Side-chain substitutions in a minibinder against a DUF7848 domain protein

The target was a DUF7848 domain-containing protein from Streptomycetaceae. Its binding site combined a largely hydrophobic patch of strands with loops that offered polar side chains and exposed backbone.

The target sequence, which may represent one domain of the protein, was: MGLTRRYRHMNWTATPDLEPDAPPTLHLFQCNGENEQGILCGQQSAAGEDFEAARGWSFQHLQTNPDHRSYSHVLSRPWRMLPEIEPGPEPIVPLSDTAHG

The starting design, a helical minibinder of 86 residues, was: SDAEANERLNEVMSQAPGLFASIFKDPGLSKDEKFAGVNRAAAEKEAEYRAILEENFGGEPLKRRELLIIFSNVHQQAMRKVAALQ

Co-folded model of the target and the binder:
């Protein structure tokens, strides 16, 4: 099957989703601190698009909990799978390889 | 507001780890009973957490999903504590 015969073989590219209707990247910080009894704090920032606001919550939380120094940054970032269209026997003149993304 | 909703979510999160610890630290429970108890308590707290999410973020399914992952992290931490018991 290495000939120029047309065969539809879908190759995929994963890219950050930059379409206008893509959902936003959401950010969240969560406290991983434990008290002396091993009880997790677990408090969390609001989930939102503003990274600095979410990170700022962790500093505010630290000010009132100075022994809570470990945090997780959790994010939800949208991705999109785009098919790559391989040139068939017709047309043979592909536009430049500008994969979507 | 998102800040007010987050305060309510954090009220649940302020209670759940201590509730789970009261179960997994109970010397009167077998390891199996600790697993079952933490799972039962987690289901109750998850229901409270989900109710807040539905009330405040009904039109934002990705935000609800992300916030549920945060609850799941706390539940799984407690399960790991039980799994590590002698």
């Amino acid at each position: 099957m290495g000939l120029t015969r047309r065969y539809r073989h879908m190759n995929w590219t994963a890219t950050p989703d930059l379409e206008p209707d893509a959902p936003p990247t959401l950010h969240l910080f969560q406290c991983n601190g434990e008290n002396e009894q091993g009880i997790l704090c677990g408090q969390q920032s609001a989930a939102g698009e503003d990274f600095e606001a979410a990170r700022g919550w962790s500093f505010q939380h630290l000010q009132t909990n100075p022994d809570h120094r470990s945090y997780s940054h959790v994010l939800s970032r949208p991705w999109r799978m785009l098919p790559e269209i391989e040139p068939g026997p017709e047309p043979i003149v592909p536009l430049s390889d500008t994969a979507h993304g | 507001s998102d800040a007010e909703a987050n305060e309510r979510l954090n009220e649940v999160m302020s209670q759940a780890p201590g509730l789970f610890a009261s179960i997994f630290k109970d010397p009167g429970l077998s390891k199996d009973e600790k697993f079952a108890g933490v799972n039962r308590a987690a289901a109750e707290k998850e229901a409270e957490y989900r109710a807040i999410l539905e009330e405040n973020f009904g039109g934002e399914p990705l935000k609800r999903r992300e916030l549920l992952i945060i609850f799941s992290n706390v539940h799984q931490q407690a399960m790991r504590k039980v799994a590590a018991l002698q």

The strand patch included target Leu26, Leu28, Gln30 and Val74 to Ser76, and most of the loop contacts lay between Glu34 and Ala47. Binder helix 1 ran along the loop residues, helix 3 covered both strands and loops, and helix 2 reached target Gln44. All structures and outcomes described here were computed, and none was measured in an experiment. Each trial altered the parent sequence, meaning the best design up to that point.

In trial 1, Ile70→Thr in helix 3 produced a large increase in predicted affinity. Isoleucine had rested against target Leu28, Gln30, Gln44 and Val74. Threonine gave up Val74 but kept the others, and it formed a hydrogen bond to Gln44 and another, through its own backbone, to Gln30. A smaller side chain may have let the helix settle more closely against the strands. The substitution was carried forward.

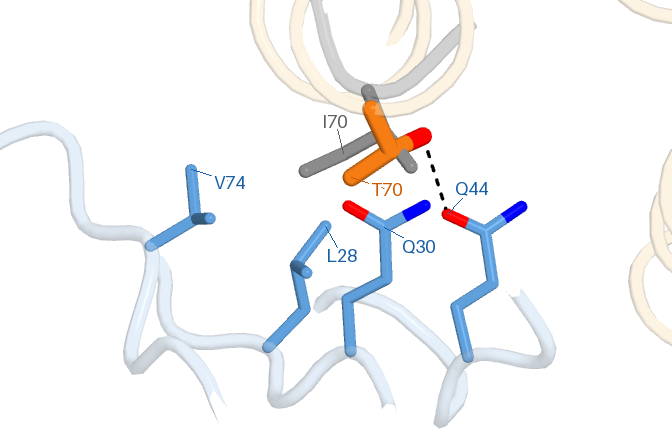
Ile70→Thr, with the old side chain in gray, the new one in orange, and target Leu28, Gln30, Gln44 and Val74 in blue. In every panel, a dashed line is a polar contact in that particular model; the text follows the consensus of the predictions, so the two can differ.

Trial 2 introduced Ala21→Met in helix 1, and computed binding went down. Alanine had touched target Ile39, while methionine reached Gly38 as well. Elsewhere, binder Met13 gained contact with target Gly42, and binder Arg65 lost a hydrogen bond to target Ser76. The extra bulk perhaps shifted the binder on the loop. Alanine was retained.

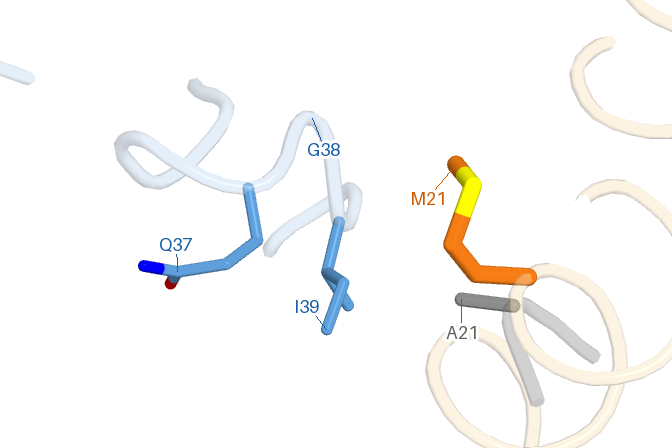
Ala21→Met beside target Gln37, Gly38 and Ile39.

With Asn10→Glu in trial 3, predicted affinity fell sharply. This helix 1 asparagine had lain against target Gln43, bonding to it through the binder backbone, and had also hydrogen-bonded to the backbone of target Gln44. The variant could not be placed reliably on the target. An amide side chain can donate a hydrogen bond to a backbone carbonyl, whereas the longer, charged glutamate cannot, which may explain the loss.

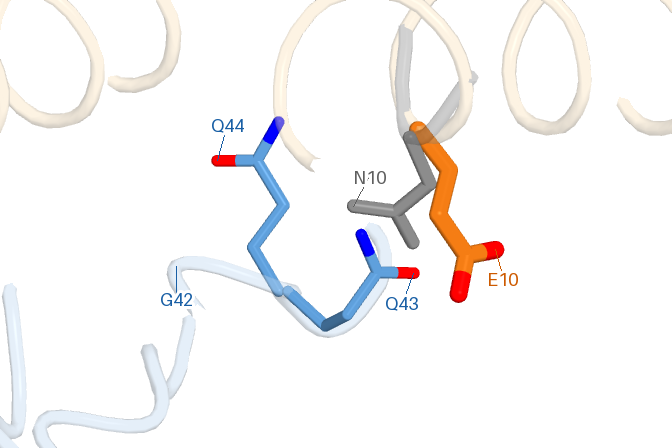
Asn10→Glu, laid onto the parent pose, with target Gly42, Gln43 and Gln44.

Trial 4 combined Leu62→Gly + Leu67→Lys in helix 3, and computed binding dropped steeply. Binder Leu62 had contacted target Pro23, and Leu67 had contacted target Ala47; without them, no dependable binding arrangement emerged. Glycine removes a nonpolar side chain and tends to destabilize helices, while lysine brings charge to a nonpolar contact. Either or both could have been responsible.

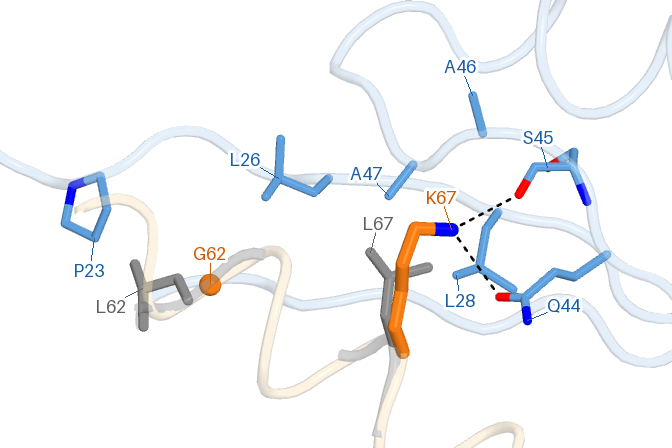
Leu62→Gly + Leu67→Lys near target Pro23, Leu26, Leu28 and Gln44 to Ala47.

Lys81→Ala, in trial 5, caused a large decrease in predicted affinity. Near the end of helix 3, the lysine had formed a salt bridge with target Glu34. Alanine has neither the reach nor the charge to do so, and the position of the binder became uncertain. The ion pair probably anchored this end of the helix.

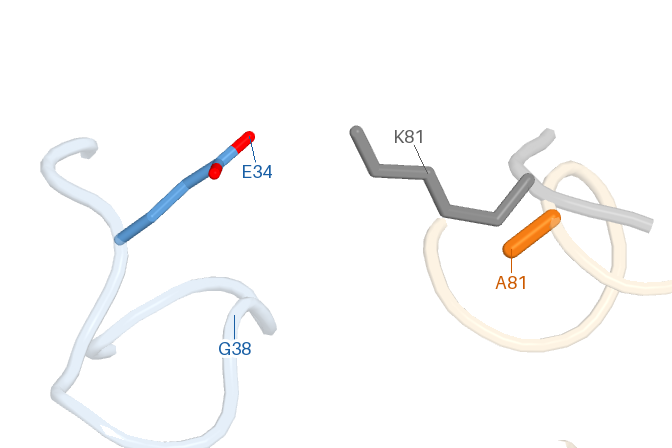
Lys81→Ala with target Glu34 and Gly38.

In trial 6, Pro17→Arg sent computed binding far down. The helix 1 proline had nestled against target Leu40, which binder Val74 and Gln77 also contacted. No convincing complex was obtained with arginine. A long, charged side chain plausibly fitted poorly where a compact, nonpolar ring had helped to enclose the leucine.

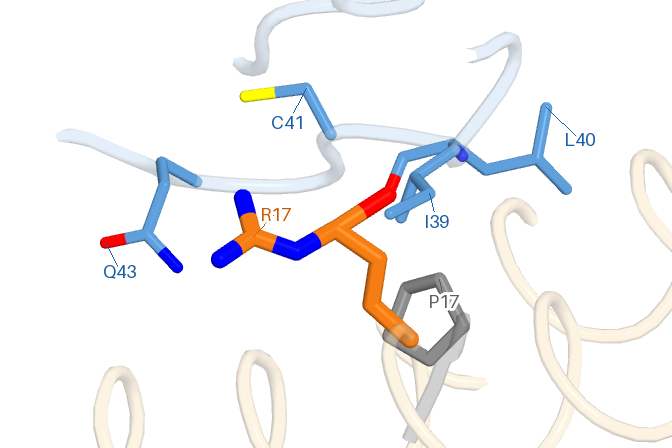
Pro17→Arg beside target Ile39, Leu40, Cys41 and Gln43.

Trial 7 paired Met13→Phe + Glu66→Arg, and predicted affinity decreased. In helix 1, methionine had only grazed the target, whereas phenylalanine lay against its Gly42 and Gln44. In helix 3, glutamate had contacted target Leu26, Leu75 and Ser76; arginine hydrogen-bonded to Ser76 but left the leucines. Binder Lys63 also moved from target Ala47 to Leu26, and binder Arg65 lost its bond to Ser76. Poorer coverage of the strands may have mattered, but the two substitutions were not tested separately.

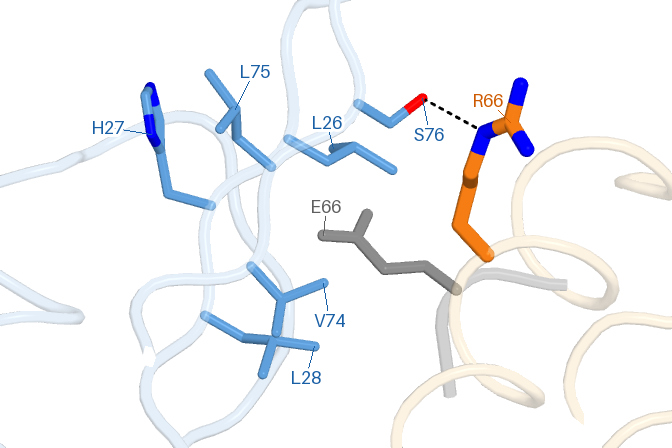
Glu66→Arg with target Leu26 to Leu28 and Val74 to Ser76.

After Lys63→Glu in trial 8, computed binding was much lower. This helix 3 lysine had leaned on target Ala47, and the variant found no well-defined position on the target. Because the lysine had shown no salt bridge to the target, its modest contact did not explain so large an effect.

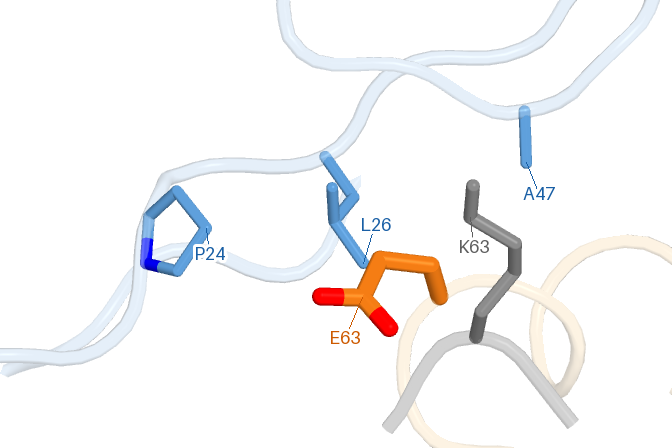
Lys63→Glu, laid onto the parent pose, with target Pro24, Leu26 and Ala47.

Trial 9 made the substitution Leu67→Tyr, and predicted affinity increased. From helix 3, leucine had reached only target Ala47. Tyrosine spread across Leu28, Gln44, Ala46 and Ala47 and hydrogen-bonded to the Ala47 backbone. Binder Asn6 also gained a bond to the backbone of target Ser45, although binder Thr70 lost its packing against Gln44. A broad ring with a polar tip appeared well suited to this junction of strand and loop. Tyr67 joined Thr70 in the parent sequence.

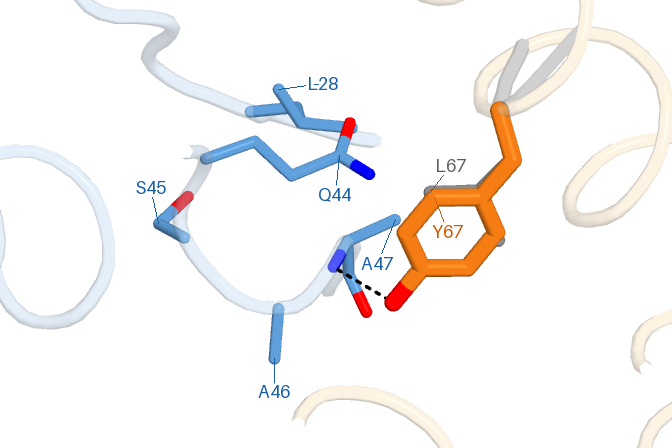
Leu67→Tyr among target Leu28 and Gln44 to Ala47.

Asn6→Glu lowered computed binding in trial 10. Both side chains touched target Ala46 from helix 1, but glutamate lacked the hydrogen bond that asparagine had made to the backbone of target Ser45. Binder Tyr67 also lost contact with Ala46. As at position 10, the loop backbone seemed to prefer a neutral amide as its partner.

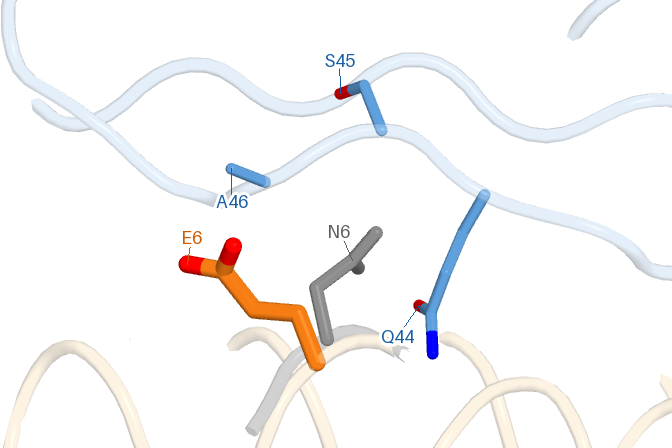
Asn6→Glu beside target Gln44, Ser45 and Ala46.

In trial 11, Lys81→Arg decreased predicted affinity. Arginine hydrogen-bonded to the backbone of target Gly38 in place of the salt bridge to Glu34, and binder Lys63 slipped off target Ala47. Taken with the alanine variant, this suggested that positive charge alone was insufficient, and that lysine placed its charge better for pairing with Glu34.

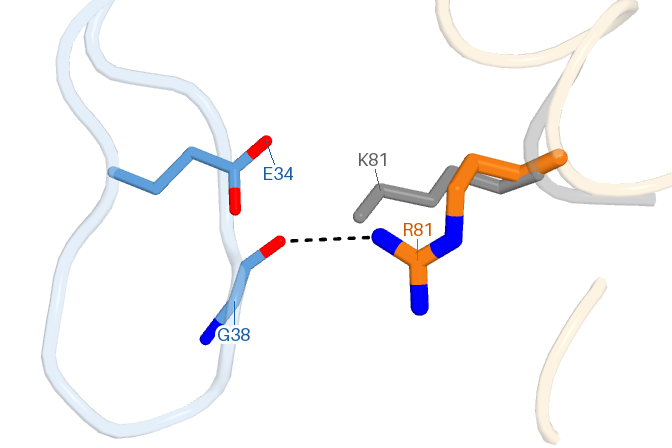
Lys81→Arg with target Glu34 and Gly38.

Trial 12 tested Tyr49→Trp in helix 2, and computed binding stayed about the same. The hydrogen bond from tyrosine to target Gln44 gave way to packing of the larger ring against that residue, with a mixture of packing gains and losses elsewhere. The hydrogen bond thus appeared replaceable, but the parent sequence kept tyrosine.

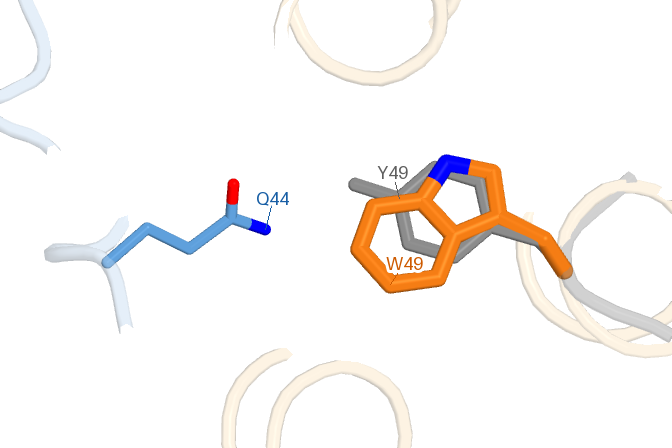
Tyr49→Trp next to target Gln44.

With Glu66→Leu + Gln77→Asn, both in helix 3, predicted affinity rose in trial 13. Glutamate had touched target Leu26 and Leu75 and bonded to the Ser76 backbone. Leucine gave up that bond but extended the packing to target Leu28 and Val74. Asparagine at position 77 kept the contact with target Leu40 and lost glutamine's hydrogen bond to Glu34, while binder Lys81 gained one to the backbone of target Gly38. Matching a hydrophobic side chain to the hydrophobic strands was a plausible benefit, although neither substitution could be credited alone. Both were carried forward.

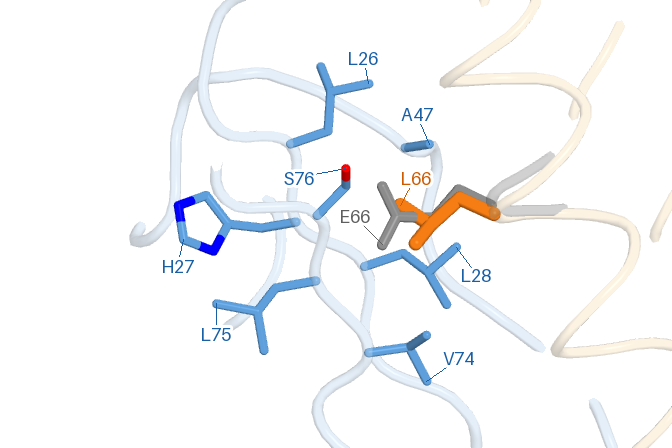
Glu66→Leu with target Leu26 to Leu28, Ala47 and Val74 to Ser76.

Trial 14 combined Asn6→Thr + Leu66→Asp, and computed binding went down. Threonine still touched target Ala46 but lost asparagine's bonds to the backbone of Gln44 and Ser45. Aspartate hydrogen-bonded to target Ser76, as did binder Arg65, but leucine's packing across the strands disappeared. The new polar contacts apparently failed to make up for these losses, whose separate costs remained unknown.

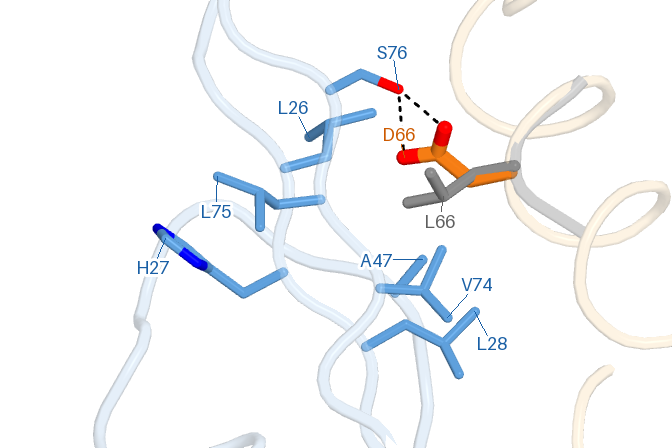
Leu66→Asp with target Leu26 to Leu28, Ala47 and Val74 to Ser76.

Asn39→Asp, in trial 15, left predicted affinity essentially unchanged. Neither side chain made a lasting contact with the target from this helix 2 position, which probably explained why the added charge was tolerated. The substitution was not kept.

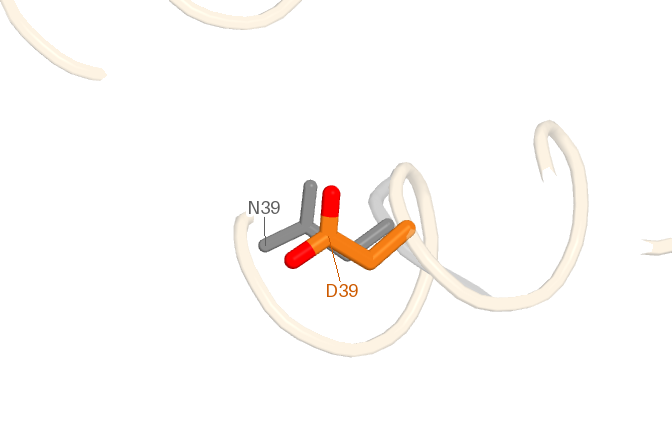
Asn39→Asp, with no target residue close enough to be drawn.

In trial 16, computed binding held roughly level after Thr70→Ala. Alanine retained the contact with target Leu28 and the bond from its own backbone to Gln30, but lost the packing on Gln30 and the hydrogen bond to Gln44. Nearby, binder Leu66 reached target His27 and binder Ile69 reached target Val74. The earlier advantage of threonine over isoleucine therefore seemed to owe more to smaller size than to the hydroxyl group. Threonine remained in the parent sequence.

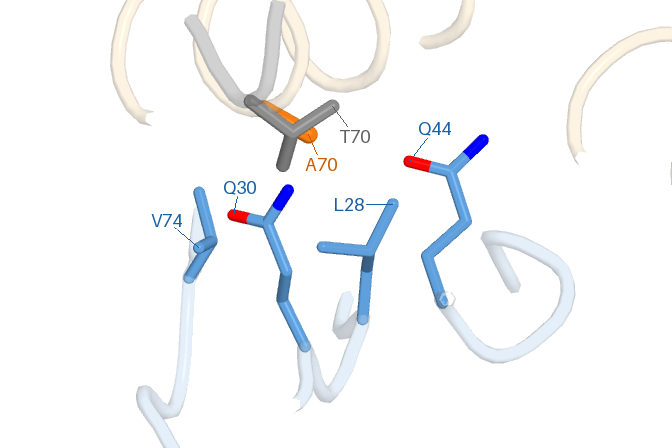
Thr70→Ala among target Leu28, Gln30, Gln44 and Val74.

Trial 17 introduced Met13→Tyr, with little change in predicted affinity. Where methionine had merely brushed the loop, tyrosine settled against target Gly42 and Gln44. Hydrogen bonds also appeared from binder Ser14 to target Gln43 and from binder Asn77 to target Glu34. The contacts did not reveal why these additions brought no benefit, and methionine was retained.

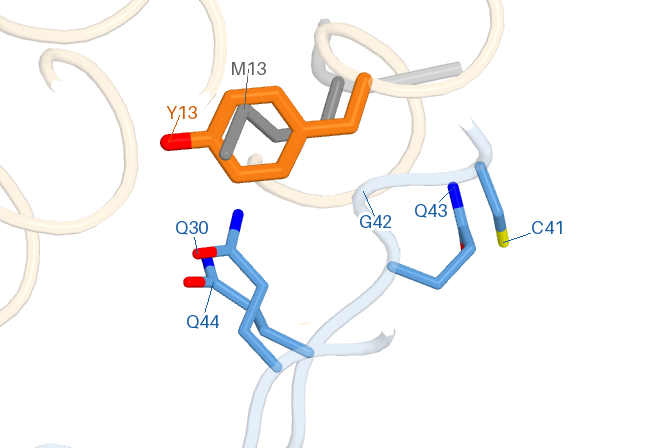
Met13→Tyr beside target Gln30 and Cys41 to Gln44.

Asp2→Lys made no appreciable difference to computed binding in trial 18. At the start of helix 1, neither residue engaged the target consistently, although the variant showed new contacts from binder Lys63 to target Leu26 and from binder Leu66 to target Ser76. The charge reversal was probably too peripheral to matter and was not adopted.

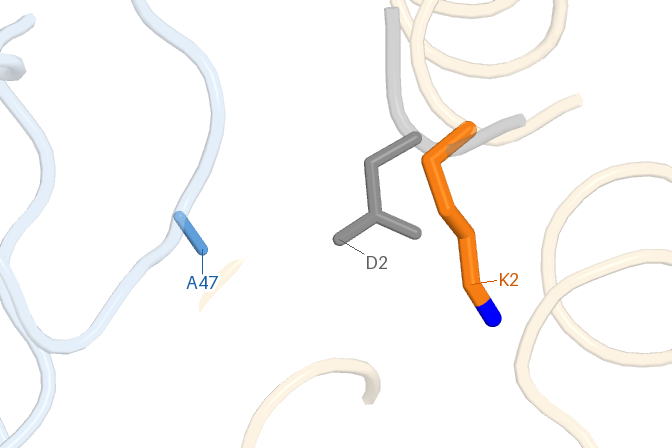
Asp2→Lys with target Ala47.

The best design overall was that of trial 13, which carried Glu66→Leu + Leu67→Tyr + Ile70→Thr + Gln77→Asn. Its predicted affinity was far higher than that of the starting design, and its interface was modelled with confidence.

Its sequence was: SDAEANERLNEVMSQAPGLFASIFKDPGLSKDEKFAGVNRAAAEKEAEYRAILEENFGGEPLKRRLYLITFSNVHQNAMRKVAALQ

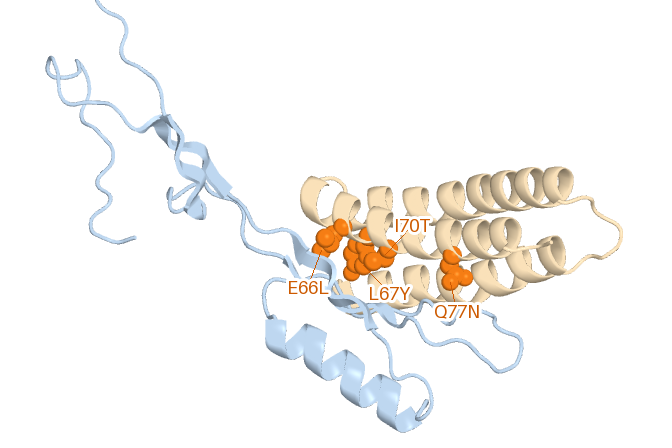
The whole final complex, with the target in pale blue, the binder in pale orange and the side chains that differ from the start as orange spheres.

Taken together, the predictions favored a binder whose helix 3 fitted closely over the target strands. This meant a small residue, threonine or alanine, at position 70 and a tyrosine at 67 spanning target Leu28 and the loop at Ala47. Leucine at 66 and asparagine at 77 were favored as a pair. Along the loops, the predictions favored asparagines at binder positions 6 and 10 for bonding to the target backbone, compact Pro17 and Ala21 against target Leu40 and Ile39, lysine at 63, and lysine at 81 opposite target Glu34. Binder positions 2, 13, 39 and 49 tolerated the single substitutions tried without gain.

The predictions disfavored glutamate at binder positions 6, 10 and 63, the bulkier residues tried at 17, 21 and 70, and loss of the Lys81 salt bridge, even with arginine in its place. Charge at 66 or 67 and glycine at 62 also looked best avoided, although that evidence came only from paired substitutions.